# Reshaping a nanobody against a Tepidibacter protein

The target is the putative Se/S carrier protein-like domain-containing protein from Tepidibacter.

Target sequence: MIRYYVLFASHNDGLCFEKVLKDNSLKYTIVPTPRILSKCCGISIMLKEEVLEKVKYLINNNKLKNEGLYRVNKETKEYERVC

Starting nanobody, numbered sequentially along the chain: QWQLVESGGGLVQAGGSLRLSCTASGFTVSSYGMGWYRQTAGNEREWVAWIYSDGGTFYADSVKGRFTISRDNAKNTVYLQMNSLKPEDTAVYYCAAADEDDLFDEEDYYWGQGTPVTVSS

Predicted structure:
Amino acid sequence: MIRYYVLFASHNDGLCFEKVLKDNSLKYTIVPTPRILSKCCGISIMLKEEVLEKVKYLINNNKLKNEGLYRVNKETKEYERVC
Amino acid sequence: QWQLVESGGGLVQAGGSLRLSCTASGFTVSSYGMGWYRQTAGNEREWVAWIYSDGGTFYADSVKGRFTISRDNAKNTVYLQMNSLKPEDTAVYYCAAADEDDLFDEEDYYWGQGTPVTVSS
Repeated sequence: MIRYYVLFASHNDGLCFEKVLKDNSLKYTIVPTPRILSKCCGISIMLKEEVLEKVKYLINNNKLKNEGLYRVNKETKEYERVC
Repeated sequence: QWQLVESGGGLVQAGGSLRLSCTASGFTVSSYGMGWYRQTAGNEREWVAWIYSDGGTFYADSVKGRFTISRDNAKNTVYLQMNSLKPEDTAVYYCAAADEDDLFDEEDYYWGQGTPVTVSS
């Protein structure tokens, strides 16, 4: 099962990102940053596959600040940065 | 088999304090990320606070400075100290646990049954 996580350098960046998702009625979940993606404690945004392409578009179109969009396999714990 | 049991909820006046407890059985909290969520009628669960196994803590902006999450590994228990309570803090509070090697996806959390908190003006 695949999940996507957007990481942030600051809480303000996360809040700005969330606002854009809300304005576009996209589903997301605020979760603690998974330790396999970062040793820094922080908030991240979890996304499912169905919203991924629209979110990638919004990142590029709106220049949304982030520290990466990661694709994670929940079963194997393998991950890769996709944006 | 694992279980999370919340306690400490109830009715309290605005400006008051409550301490929620979440005791685990069937697993050791020291190895898990632990957190609190809350839910009001007709809404999705809202994240409140998180504590990593190494002690790092995070809070939602709406509760930062008023709520404190902590753990007591000897009692296998996680606490949420809620100070300066407001009517908008009224909700059912749920304890959650996640293996930190698993991803923090709400579908995969271990959940308690919830403890209701009502803050009256």

All structures here are predicted, and each swap's effect is judged from a computed interface rather than measured.

## 1. What does tyrosine do at position 54?

D54Y, in the nanobody's CDR2, ties in silico with the starting design, our first template. The aspartate's salt bridge to target R35 gives way to a tyrosine resting against target C41, possibly an even trade. The template stays.

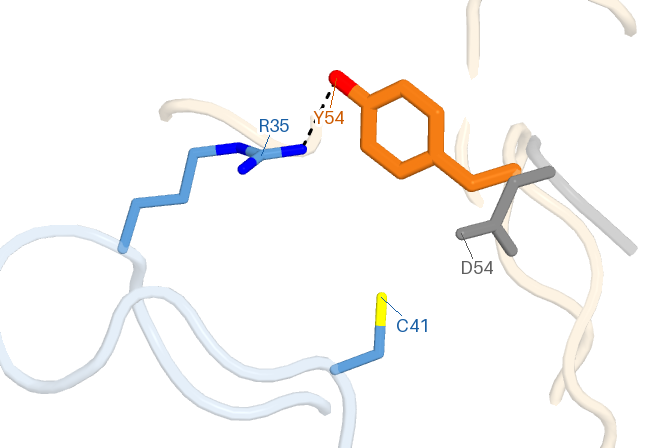
D54Y near target R35 and C41, with the old side chain gray, the new one orange and target residues blue. Each close-up shows one of several predicted models, with close polar atoms joined by dashes; a bond that most other predictions lack is treated as absent in the text.

## 2. How does methionine fare at 104?

F104M, in CDR3, performs on a par with the template and is set aside. Phenylalanine lies along target V31, P32, T33 and P34. Methionine gives up that packing, while its backbone forms a hydrogen bond to target Y5, which may compensate.

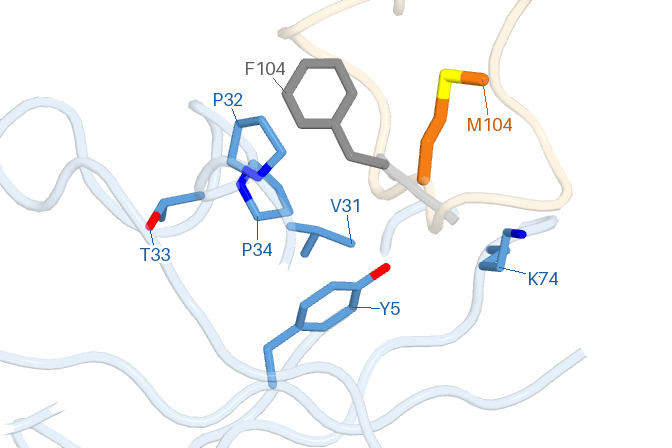
F104M beside target Y5, K74 and the V31–P34 stretch.

## 3. What happens with aspartates at 52 and 107?

Y52D with E107D makes no clear difference in silico, so neither is kept. In CDR2, D52 still touches target C41 but lacks tyrosine's contacts with P32, R35 and the T33 backbone. In CDR3, position 107 loses its salt bridges to target R3 and K48. The contacts don't explain why this costs so little.

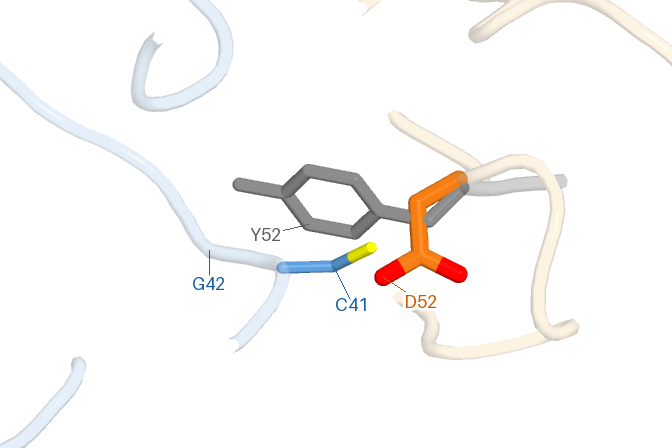
Y52D next to target C41 and G42.

## 4. What about tryptophan at 52 and histidine at 100?

The mutant carrying Y52W and E100H underperforms in silico and is dropped. In the template, Y52 nestles among target P32, R35 and C41, while E100 in CDR3 only grazes R35. The mutant cannot be placed reliably on the target, so its contacts offer no explanation.

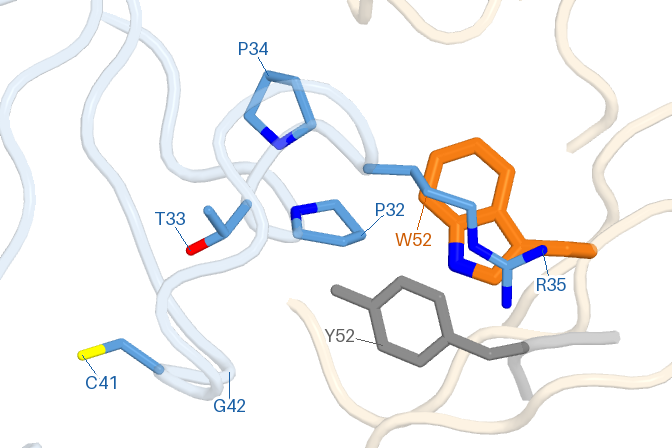
Y52W with target P32–R35, C41 and G42.

## 5. What comes of glutamates at 102 and 104?

Together, D102E and F104E finish level with the template, which stands. E102 keeps the salt bridge to target K77 and adds contact with K74. E104 leaves the target's V31–P34 stretch to pair with R3 and touch M46. The nanobody shifts, and its L103 loses target Y5, I36 and V72, perhaps offsetting the gains.

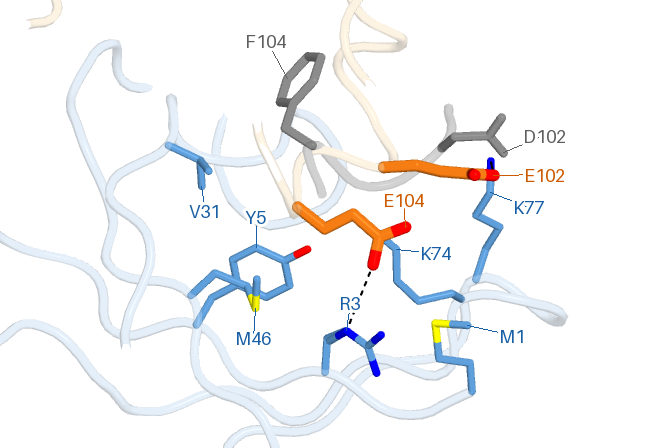
D102E and F104E among target residues including R3, M46, K74 and K77.

## 6. Does reversing the charge at 54 matter?

D54K leaves the prediction about where it was and is not adopted. Lysine finds no lasting partner, but the nanobody's D101 now pairs with target R35. As with D54Y, the original salt bridge looks dispensable.

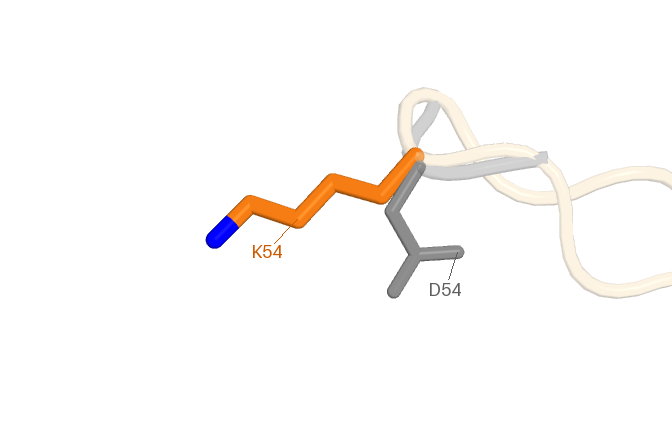
D54K, with no target residue near enough to draw.

## 7. What does aspartate at 107 do alone?

E107D matches the template in silico, so glutamate stays. This time the shorter acid retains the salt bridges to target R3 and K48, suggesting that either length can serve these basic partners.

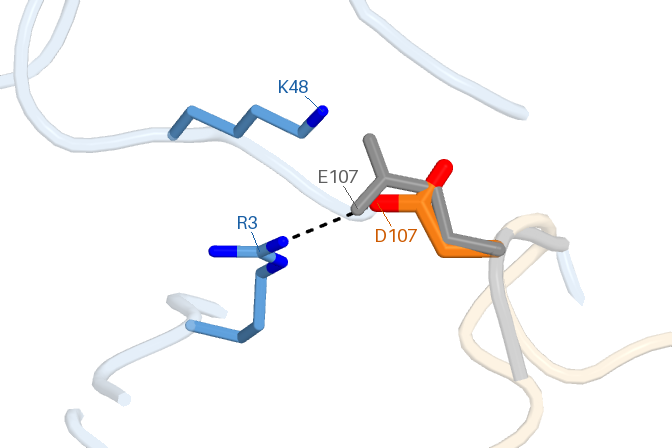
E107D facing target R3 and K48.

## 8. What if position 109 loses its hydroxyl?

Y109F outperforms the template in silico and replaces it. This CDR3 tyrosine merely brushes target V31 and P32, whereas phenylalanine settles against V31. A less polar ring plausibly suits that hydrophobic strand residue. The nanobody's L103 also gains target K77, though that happens in several neutral mutants too.

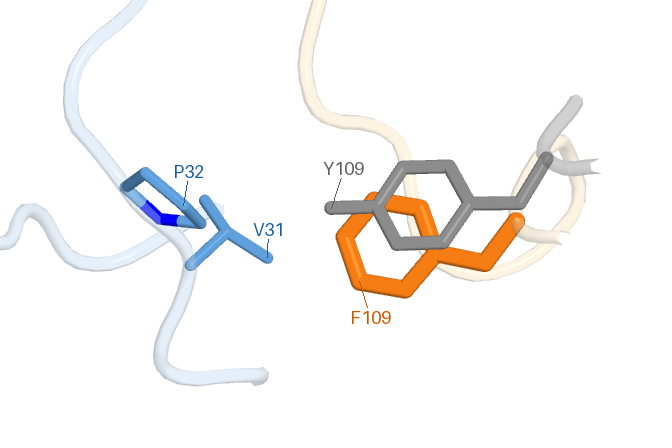
Y109F beside target V31 and P32.

## 9. How does threonine fare at 104?

F104T draws even with the new template and is left behind. Like methionine, threonine exchanges packing along target V31–P34 for a backbone hydrogen bond to Y5. An aromatic ring seems optional here.

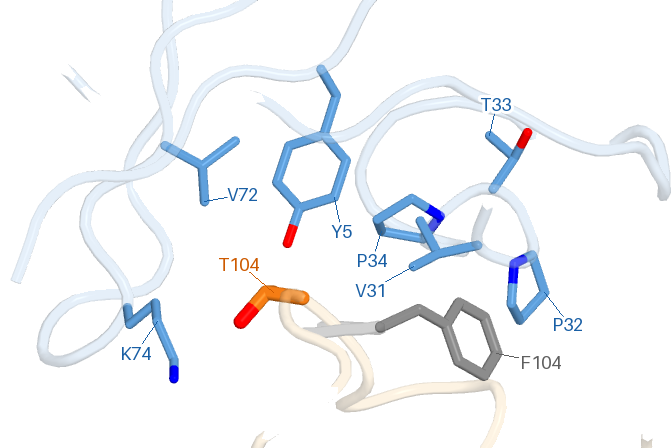
F104T with target Y5, V31–P34, V72 and K74.

## 10. What does proline do at 106?

In silico, E106P outperforms the template, and the swap is carried forward. Glutamate at this CDR3 position touches target T29, while proline also reaches V31 and M46. Its nonpolar ring probably fits these strand residues better than a charged group, and it may steady the loop.

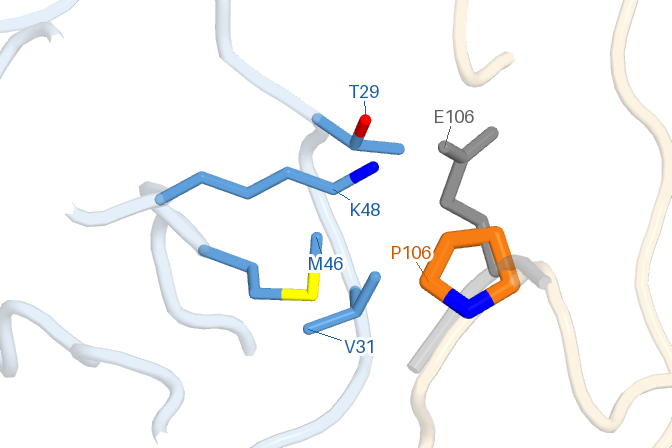
E106P near target T29, V31, M46 and K48.

## 11. What does tryptophan at 52 do alone?

Y52W brings no clear change, so tyrosine remains. Both rings lean on target P32 and C41, although tryptophan lacks the hydrogen bond that tyrosine now makes to the target's G42 backbone. This casts suspicion on E100H in mutant 4, with the caveat that the template has since changed.

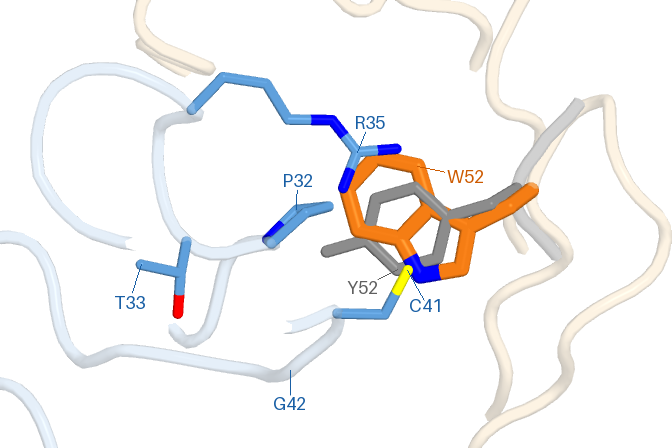
Y52W among target P32, T33, R35, C41 and G42.

## 12. What about an aromatic ring at 100?

E100F underperforms in silico and is discarded. In the current template, E100 forms a salt bridge with target R35. Phenylalanine cannot, and lies against target K77 instead, while framework residues Y37 and W47 lose contacts with target I30. The nanobody's D54 picks up R35, apparently without making up the loss.

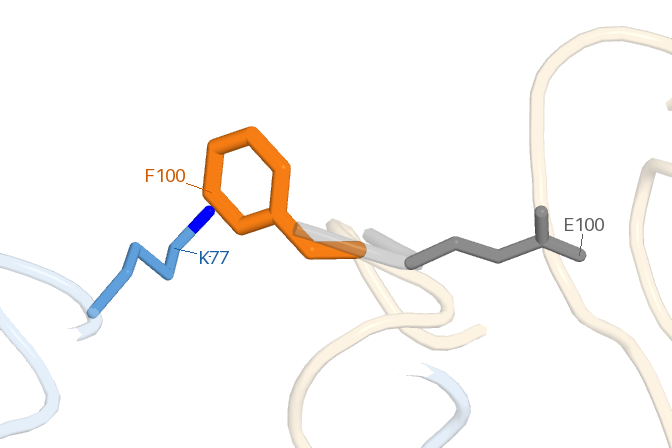
E100F next to target K77.

## 13. What follows from proline at 52 and aspartate at 103?

With Y52P and L103D, the mutant underperforms in silico, and the template holds. P52 retains only target C41. In CDR3, leucine contacts target I36, V72, K74 and K77 and hydrogen-bonds through its backbone to Y5, but aspartate just skims P34. Putting a charge on this partly hydrophobic patch is a plausible cause, though neither swap is tested alone.

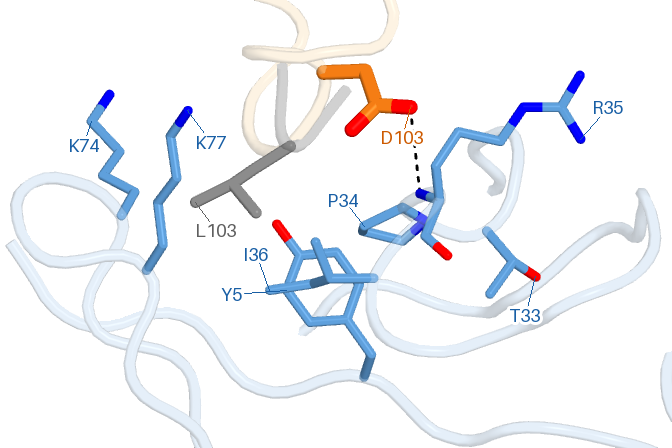
L103D with target residues including Y5, P34, I36, K74 and K77.

## 14. How do tyrosine at 58 and glutamate at 102 combine?

F58Y plus D102E outperforms the template in silico, and both are kept. In CDR2, Y58 stays against target G42 and I43 but lets go of C41. D102 hardly reaches target K77 in this template, whereas the longer E102 forms a salt bridge with it. That reach may explain the gain, but the credit belongs to the pair.

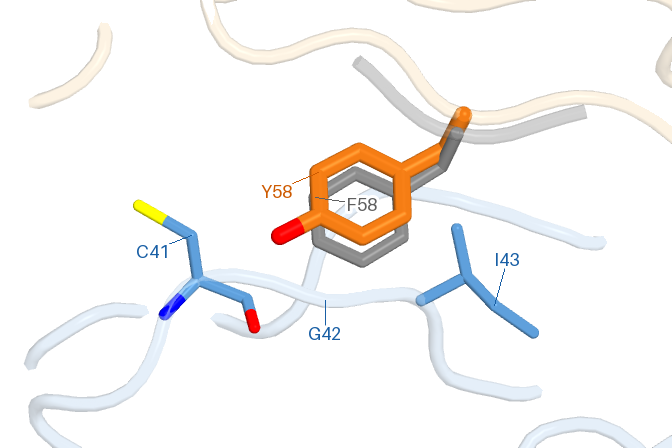
F58Y alongside target C41, G42 and I43.

## 15. How does proline fare at 104?

F104P outperforms in silico by a wide margin and becomes the template. Proline preserves phenylalanine's contacts with target V31, P32 and P34 and takes over the backbone hydrogen bond to Y5 from the nanobody's L103. Methionine and threonine make that bond without the packing, so having both, perhaps in a stiffer loop, may be what counts. Elsewhere, framework E46 gains a salt bridge to target K22, and the nanobody's Y58 meets target H11.

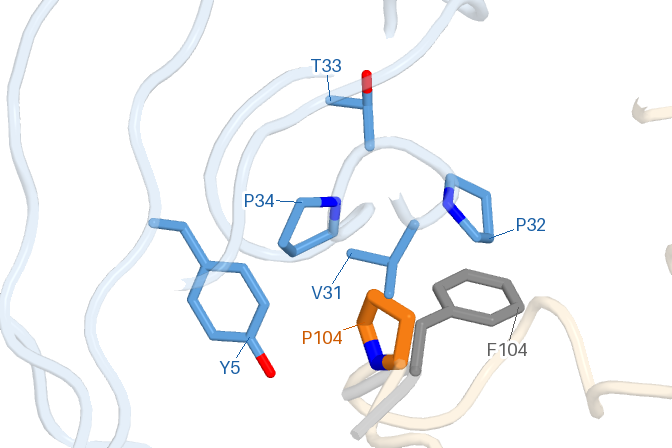
F104P beside target Y5 and V31–P34.

## 16. What does histidine do at 58?

Y58H underperforms the template in silico, so tyrosine stays. The smaller ring touches target G42 and I43 but misses H11 and C41. The nanobody's W47 and Y59 also lose target H11, and its E46 parts from K22. Tyrosine may help hold the nanobody against these helical residues.

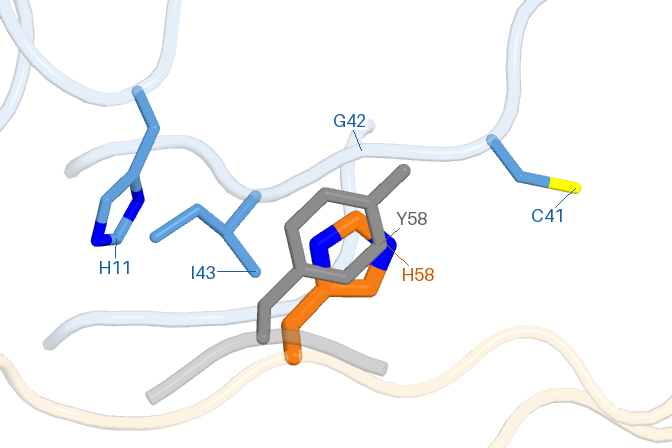
Y58H with target H11, C41, G42 and I43.

## 17. Does reversing the charge at 100 matter?

E100K underperforms heavily in silico and is rejected. Glutamate rests against target R35 and pairs with its charge, while lysine makes no consistent contact. The salt bridge from framework E46 to target K22 also disappears. Repulsion from R35 could explain why lysine costs so much.

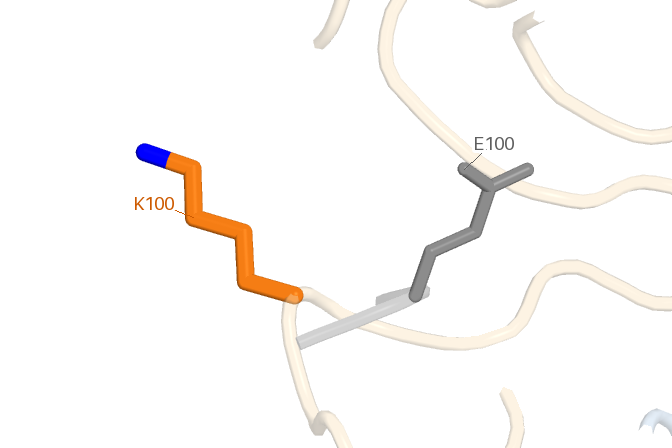
E100K, with no target residue within drawing range.

## What the target wants from a binder

The best design is mutant 15, which carries F58Y, D102E, F104P, E106P and Y109F and far outperforms the start in silico.

Final sequence: QWQLVESGGGLVQAGGSLRLSCTASGFTVSSYGMGWYRQTAGNEREWVAWIYSDGGTYYADSVKGRFTISRDNAKNTVYLQMNSLKPEDTAVYYCAAADEDELPDPEDFYWGQGTPVTVSS

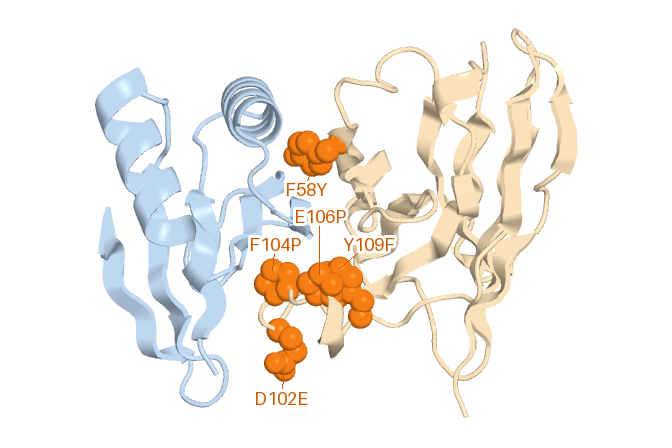
The final complex, with the target pale blue, the nanobody pale orange and the changed side chains as orange spheres.

The predictions favor a CDR3 with a nonpolar core. Prolines at 104 and 106 and phenylalanine at 109 gather around target V31, while leucine at 103 covers target Y5, P34 and V72. Around this core, the nanobody's acids meet the target's basic residues: E100 pairs with R35, E102 with K77, D105 with R3 and K74, E107 with R3, and D108 with K74.

Outside CDR3, the modelled interface leans on aromatics, with the nanobody's W47 and Y58 at target H11 and its W50 and Y52 at P32. The two tryptophans are never swapped, so their importance is untested. Position 54 tolerates very different side chains, 52 accepts tryptophan, and 107 takes either acid.

The predictions argue against histidine at 58, against proline at 52 combined with aspartate at 103, and against losing the acid at 100, above all to a positively charged lysine.